Researcher: A tryptophan on a helix marks this site on the group II intron maturase from Actinomycetes, and the binder is a 72-residue minibinder.

Target: MAFDKNRKQVYTGFLPAVSPDKLTEMSRKLAAWRIHRRTNQTLSEIARWLNPVLRGWFNYFTVFYPSRVKPLCERIDRHLMRWAQWKYERFKRSDKKARQWLKAVRERAPRLFAHWELRY

Starting binder: MDEELESVEALEEFIEFLDKGDDPESIKKKLEYYERNMSKEAVEFVLKFARYFADDNYDDVFEEFKRRLRRR

A model of the two together, with the target as the first chain:
Amino acid sequence: MAFDKNRKQVYTGFLPAVSPDKLTEMSRKLAAWRIHRRTNQTLSEIARWLNPVLRGWFNYFTVFYPSRVKPLCERIDRHLMRWAQWKYERFKRSDKKARQWLKAVRERAPRLFAHWELRY
Amino acid sequence: MDEELESVEALEEFIEFLDKGDDPESIKKKLEYYERNMSKEAVEFVLKFARYFADDNYDDVFEEFKRRLRRR
Repeated sequence: MAFDKNRKQVYTGFLPAVSPDKLTEMSRKLAAWRIHRRTNQTLSEIARWLNPVLRGWFNYFTVFYPSRVKPLCERIDRHLMRWAQWKYERFKRSDKKARQWLKAVRERAPRLFAHWELRY
Repeated sequence: MDEELESVEALEEFIEFLDKGDDPESIKKKLEYYERNMSKEAVEFVLKFARYFADDNYDDVFEEFKRRLRRR
């Protein structure tokens, strides 16, 4: 009934087998933050509160869920693109312009968001 | 100082400024402000991407500033 000294090894060995469910859980948490509604903030202000959370996530999950790190980073970027589309009239109807803007920002300031330091 | 962050914030500000639909003279004055208060590299970043996002109405203004920066 109760797990003993092998409990951490069992959970570690089990975690890779449930990776798809963990990505869904993290994506749900990410969506619940409603980043796109923070149009009264600058991108750097969003990064300031988001980065500590991202660092905690990735310090843990790069060890246990490495195959899911890239899809999660891409989902974070989609929320940032959506934020730009909500904030700026010029991007509102253009996924392409919002994507190009975010790419330009990342290339110019690759350490602005914690997840941008990862390769994806 | 984080020059990279400064230029990103300037680009955000400029895009918001373009959304207001201001006339070419107002756009010119805003670019002159950036030129006086930011490094050449930061202004070049703003010009490179702001032009992509701006209307054709501002092409002459952007070309003049592009020439001005190259002479410096």

How do they meet?

Modeller: All structures and binding outcomes here are computed, not measured. On binder helix 1, Leu11 rests against that tryptophan, target Trp101, while Glu12, Ile15 and Asp19 meet the target's stretch from Tyr88 to Phe91. Binder helix 3 adds Phe45, Phe49 and Phe53. Each design is compared with the template, the best one so far.

Researcher: In binder helix 3, Ala42 grazes target Arg108 and Tyr52 grazes target Lys97. Should p.Ala42Ser + p.Tyr52Pro go into affinity maturation?

Modeller: No; the pair is predicted to undermine binding. Binder Ser42 hydrogen-bonds to target Arg108, but binder Ile15 and Leu18 lose target Phe91 and Arg90, respectively. Proline may distort the helix, though either change could be responsible.

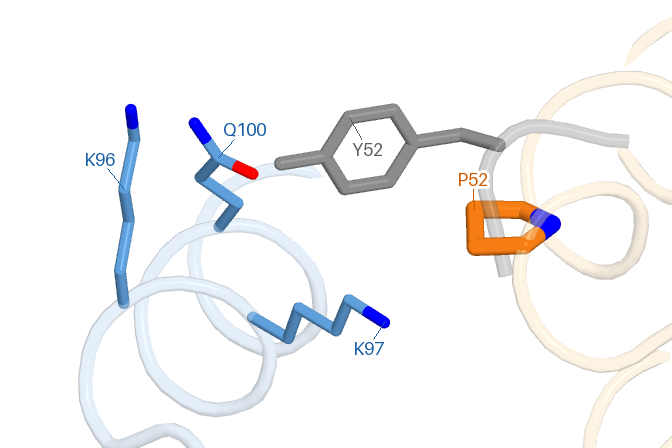
The p.Tyr52Pro change, with the old side chain gray, the new one orange, and target Lys96, Lys97 and Gln100 blue. Each close-up shows one of several predicted models, with close polar atoms joined by dashes; only those that persist from model to model count as bonds in the text.

Researcher: Does p.Tyr52Pro alone, replacing that light touch on target Lys97, weaken or strengthen the association?

Modeller: It weakens it in the prediction. Binder Pro52 finds no lasting contact, binder Glu12 loses target Tyr88, and binder Ile15 again loses target Phe91. Proline lacks the amide hydrogen that helices use, so in this template it may shift how both helices sit.

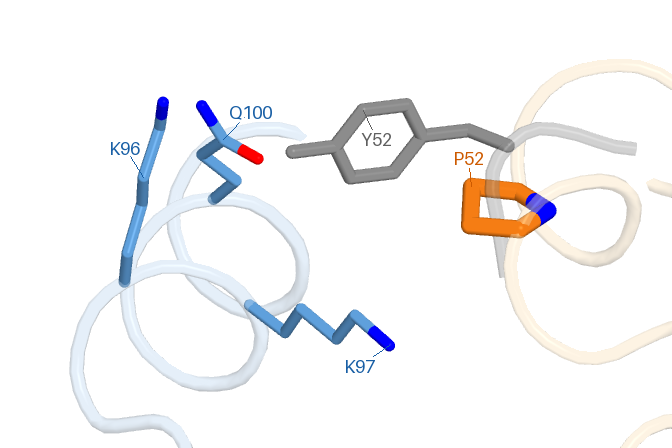
The p.Tyr52Pro change beside target Lys96, Lys97 and Gln100.

Researcher: In binder helix 1, Leu5 brushes target Ser44 and Leu112, and Ile15 lies against target Tyr88 and Phe91. Binder Asp19 hydrogen-bonds to the target backbone at Glu89 and Arg90 and forms a salt bridge with that arginine. Is binding enhanced by p.Leu5Ile + p.Ile15Glu + p.Asp19Asn?

Modeller: No, predicted binding is diminished. Binder Glu15 hydrogen-bonds to target Trp101 but leaves Phe91, and binder Asn19 keeps its bond to target Glu89 but loses Arg90. Adding charge among aromatic rings and removing it beside an arginine could both be costly.

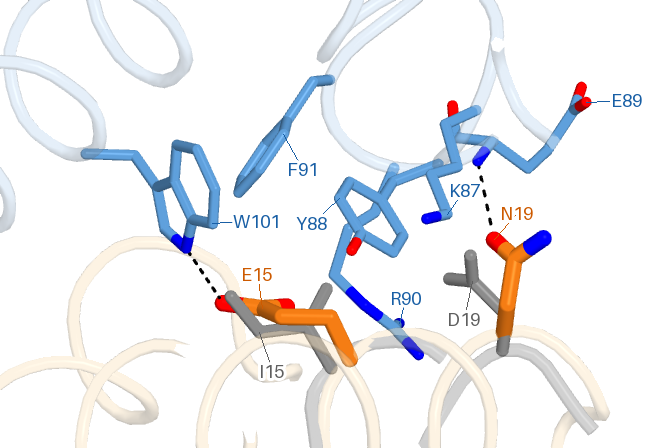
The p.Ile15Glu and p.Asp19Asn changes with target Tyr88, Glu89, Arg90, Phe91 and Trp101.

Researcher: Binder Asp2, in a loop, and Lys66, in helix 4, have no stable target contact, while Tyr52 skims target Lys97. Does p.Asp2Ser + p.Tyr52Pro + p.Lys66Ser reduce the binder's hold?

Modeller: Yes, the modelled hold is reduced. None of the new residues settles on the target, and binder Ile15 and Leu18 lose target Phe91 and Arg90. The resemblance to the earlier proline designs makes proline the likely cause.

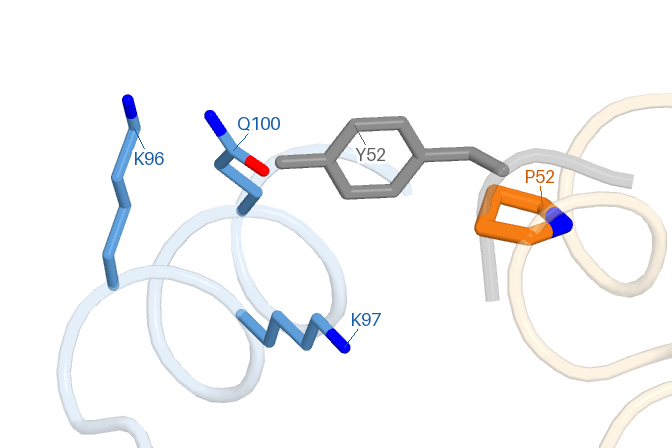
Target Lys96, Lys97 and Gln100 around p.Tyr52Pro.

Researcher: Binder Val8 nestles against target Val105 and Arg108, with binder Leu5 at the rim and Asp19 paired with target Arg90. Should p.Leu5Ile + p.Val8Met + p.Asp19Leu go forward?

Modeller: No; it is predicted to undermine binding severely. The binder cannot be placed reliably, so there are no contacts to explain it. Methionine may be too long for valine's space, and leucine cannot make aspartate's polar bonds.

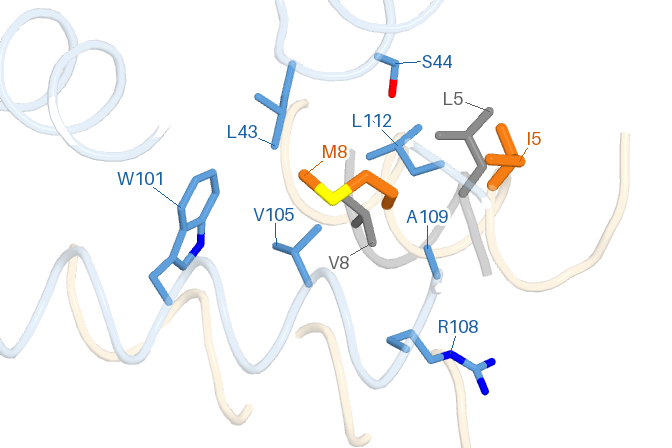
The p.Leu5Ile and p.Val8Met changes with target Leu43, Ser44, Val105, Arg108 and Leu112.

Researcher: Binder Glu63, in helix 4, has no regular target partner. Does p.Glu63Asp weaken or strengthen the association?

Modeller: It does neither appreciably, by the prediction. Binder Asp63 also stays out of contact, which probably explains it, although binder Tyr52 now leans on target Lys97. The starting binder remains the template.

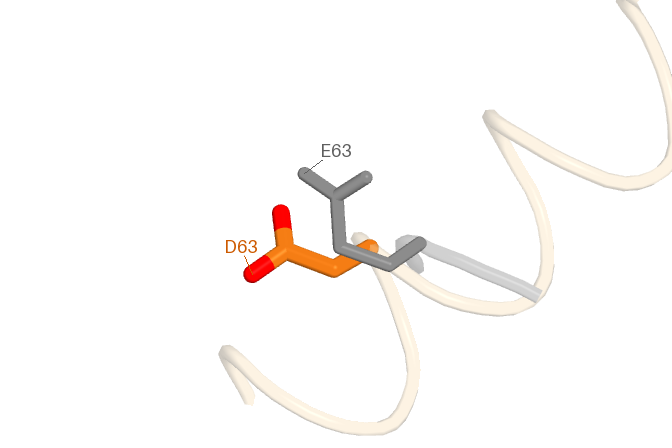
The p.Glu63Asp change, with no target residue near enough to draw.

Researcher: Binder Leu18 lies against target Arg90 and hydrogen-bonds to it through its own backbone, beside the salt bridge from binder Asp19. Is binding enhanced by p.Leu18Gln + p.Asp19Asn?

Modeller: No, computed binding is greatly diminished. Binder Gln18 falls out of contact, and Asn19 has only a hydrogen bond to target Arg90. Binder Ile15 and Glu16 lose target Phe91 and Tyr88, suggesting that this end of helix 1 loosens.

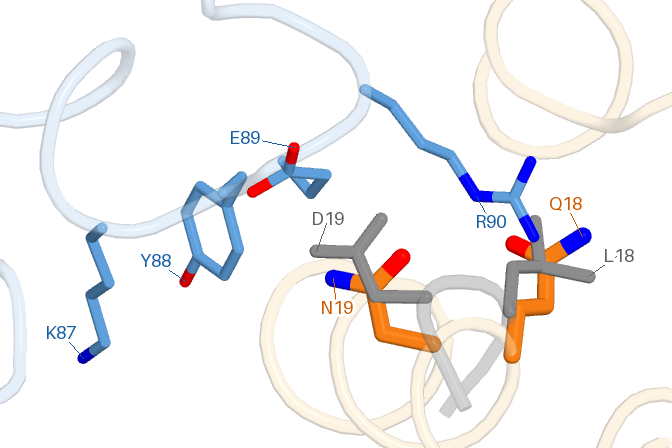
The p.Leu18Gln and p.Asp19Asn changes near target Lys87, Tyr88, Glu89 and Arg90.

Researcher: Binder Leu11 touches target Trp101, binder Met38 sits in a loop without a target partner, and binder Ala42 grazes target Arg108. Does p.Leu11Tyr + p.Met38Lys + p.Ala42Ser reduce the hold?

Modeller: No, the predicted hold becomes firmer, and this becomes the template. Binder Tyr11 spans target Trp101, Ala104 and Val105, while binder Lys38 and Ser42 make no steady contact. The ring plausibly covers more nonpolar surface, though its effect is not isolated.

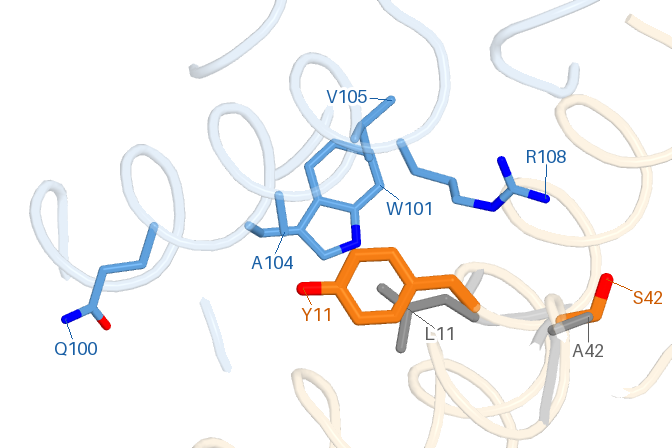
The p.Leu11Tyr and p.Ala42Ser changes with target Trp101, Ala104, Val105 and Arg108.

Researcher: Binder Val8 meets target Val105. Binder Phe53 sits among target Phe91, Lys97 and Trp101, its backbone bonded to target Arg90. Should p.Val8Thr + p.Phe53Tyr go into affinity maturation?

Modeller: No; it is expected to undermine binding badly. Binder Thr8 only skims the target, and binder Tyr53 rests on target Arg90 and Phe91, having left Lys97 and Trp101. Each change adds a hydroxyl where the surface probably prefers hydrocarbon.

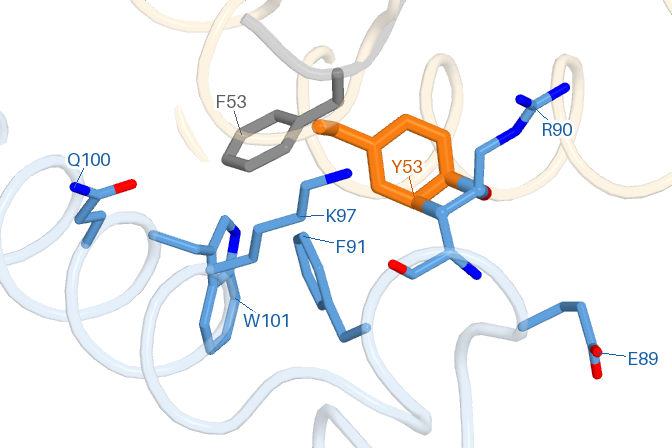
The p.Phe53Tyr change among target Arg90, Phe91, Lys97 and Trp101.

Researcher: Binder Asp19 bonds to target Glu89 and Arg90, and binder Phe45 covers target Ala104 and Arg108. Does p.Asp19Val + p.Phe45Tyr weaken or strengthen the association?

Modeller: It weakens the modelled association sharply. The binder shifts position, neither new residue holds a contact, and binder Glu12 loses target Lys87 and Tyr88. The missing carboxylate, the added hydroxyl or both may dislodge it.

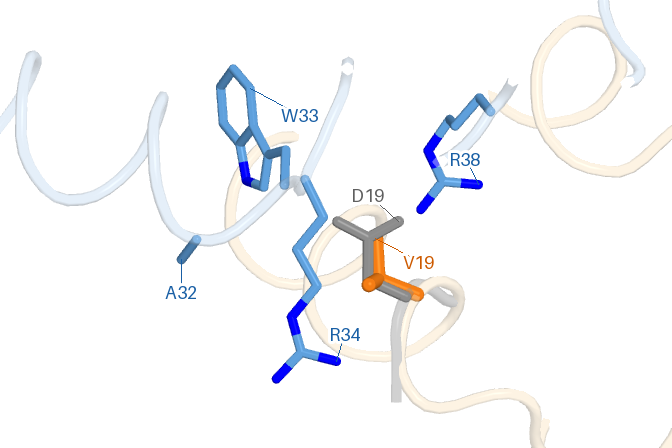
The p.Asp19Val change, with the old binder laid onto the new pose, near target Ala32, Trp33, Arg34 and Arg38.

Researcher: Binder Leu5 only brushes target Ser44 and Leu112. Is binding enhanced by p.Leu5Glu?

Modeller: Yes, predicted binding is enhanced, and the change joins the template. Binder Glu5 settles against target Ser44, and the backbone of binder Glu3 gains a hydrogen bond to target Arg108. A polar side chain probably suits this rim better than a loosely engaged leucine.

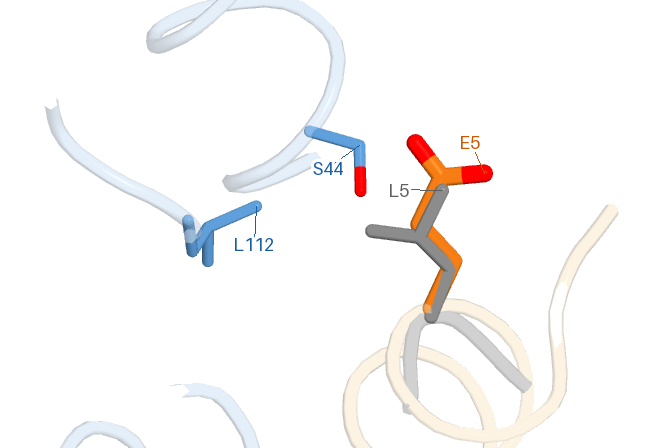
The p.Leu5Glu change beside target Ser44 and Leu112.

Researcher: In binder helix 1, Glu4 rests on target Ala109 and Glu16 on target Tyr88. Does p.Glu4Asp + p.Glu16Ala reduce the hold?

Modeller: Yes, the computed hold is reduced. Binder Asp4 keeps its contact and gains a salt bridge with target Arg108, but binder Ala16 scarcely reaches target Tyr88. The lost packing may outweigh the new charge pair.

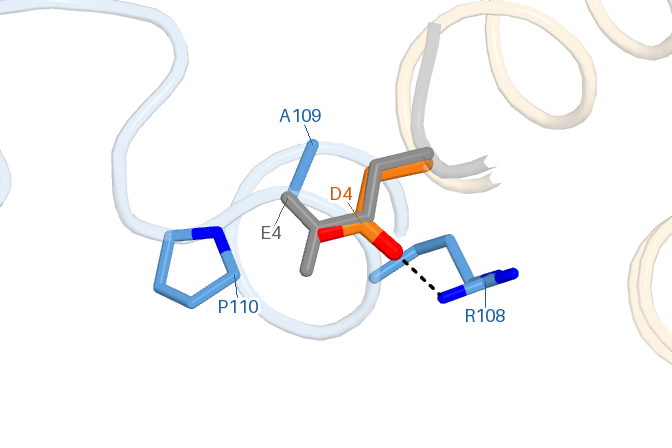
The p.Glu4Asp change with target Arg108, Ala109 and Pro110.

Researcher: Should p.Phe45Ala, replacing the ring that lies over target Ala104 and Arg108, go forward?

Modeller: No; it is predicted to undermine binding heavily. Binder Ala45 just grazes target Arg108, binder Tyr11 slips off target Trp101, and binder Asp19 loses its salt bridge. The ring seems to brace the wider interface as well as cover its own patch.

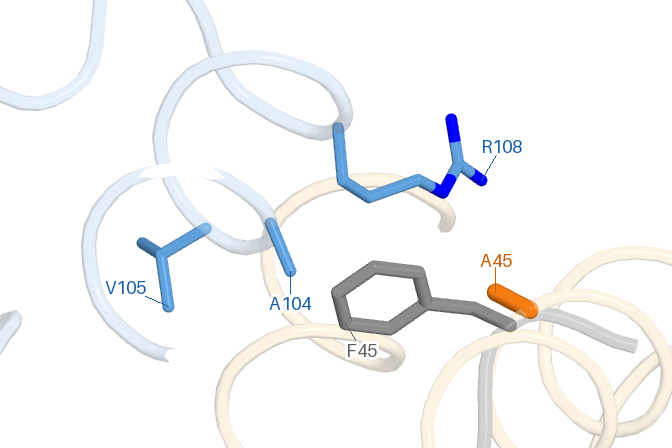
The p.Phe45Ala change facing target Ala104, Val105 and Arg108.

Researcher: Binder Glu9 now lightly touches target Thr42 and Ser44, and binder Phe49 lies on target Ala104. Does p.Glu9Leu + p.Phe49Ala weaken or strengthen the association?

Modeller: It strengthens it in the prediction, so both changes enter the template. Binder Leu9 presses on target Thr42, binder Ala49 hardly reaches target Ala104, and binder Phe53 gains target Gln100. Leucine may add useful packing, or the smaller alanine may let helix 3 settle.

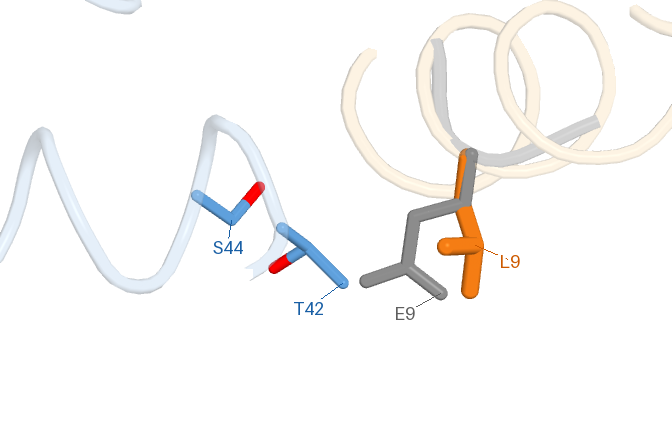
The p.Glu9Leu change beside target Thr42 and Ser44.

Researcher: Binder Phe17, in helix 1, has no lasting target contact, and binder Tyr52 now rests on target Gln100. Is binding enhanced by p.Phe17Met + p.Tyr52Pro?

Modeller: Yes, modelled binding is enhanced, and this becomes the template. Binder Pro52 keeps target Gln100, binder Met17 stays out of contact, and binder Glu4 gains target Arg108. The contacts do not explain why proline fares differently here. The methionine or earlier changes, such as nearby binder Ala49, may accommodate it.

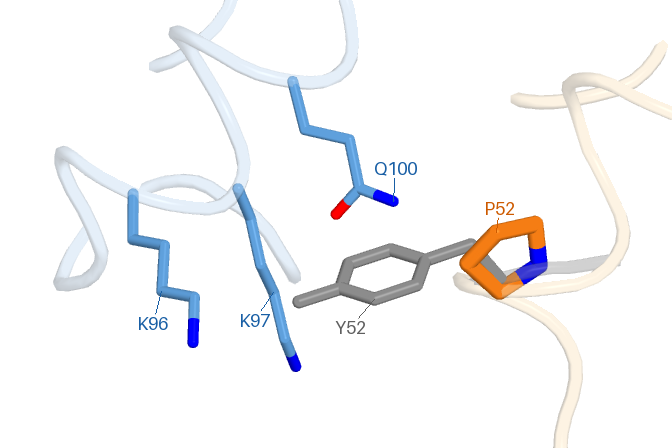
The p.Tyr52Pro change with target Lys96, Lys97 and Gln100.

Researcher: Binder Tyr11 spans target Trp101, Ala104 and Val105, and binder Pro52 meets target Gln100. Does p.Tyr11Arg + p.Pro52Val reduce the hold?

Modeller: Yes, the predicted hold is greatly reduced, and no dependable arrangement emerges. Arginine would put charge on a nonpolar patch, a plausible cause, but the valine may contribute.

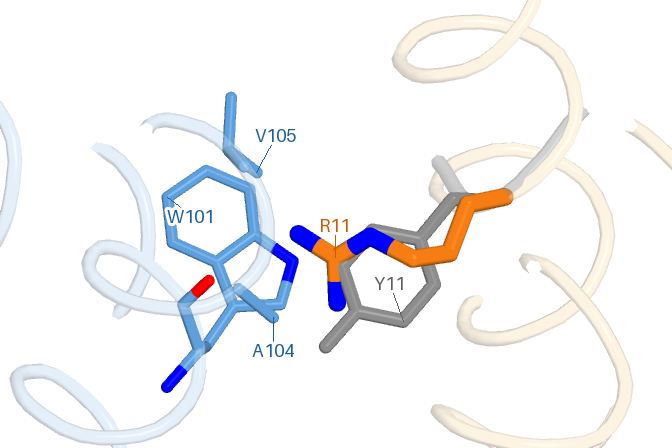
The p.Tyr11Arg change, laid onto the earlier design's pose, with target Trp101, Ala104 and Val105.

Researcher: Which design is best overall?

Modeller: The one carrying p.Leu5Glu + p.Glu9Leu + p.Leu11Tyr + p.Phe17Met + p.Met38Lys + p.Ala42Ser + p.Phe49Ala + p.Tyr52Pro. It is predicted to bind far better than the start, with a confidently modelled interface.

Its sequence is: MDEEEESVLAYEEFIEMLDKGDDPESIKKKLEYYERNKSKESVEFVLKAARPFADDNYDDVFEEFKRRLRRR

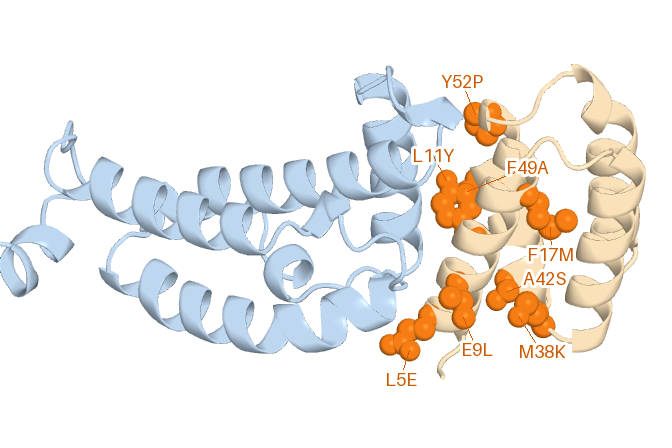
The whole final complex, with the target pale blue, the binder pale orange, and side chains that differ from the start as orange spheres.

Researcher: What does this target want from a binder?

Modeller: The predictions favor aromatic and nonpolar cover over target Phe91, Trp101, Ala104 and Val105, supplied by binder Val8, Tyr11, Ile15, Phe45 and Phe53. Of these, only Phe45 is tested by a change on its own. They also favor acidic anchors, with binder Asp19 at target Glu89 and Arg90 and binder Glu12 at the backbone of target Leu43. At the edges, they favor binder Glu5 and Leu9 near target Ser44 and Thr42, and keeping binder Glu16 and Leu18.

They disfavor designs that put charge at binder positions 11 or 15, add hydroxyls at 8, 45 or 53, shrink Phe45 or replace Asp19, though most of that evidence comes from combined changes. Proline at binder position 52 depends on context: it is disfavored in the starting binder, yet belongs to the design with the best predicted binding.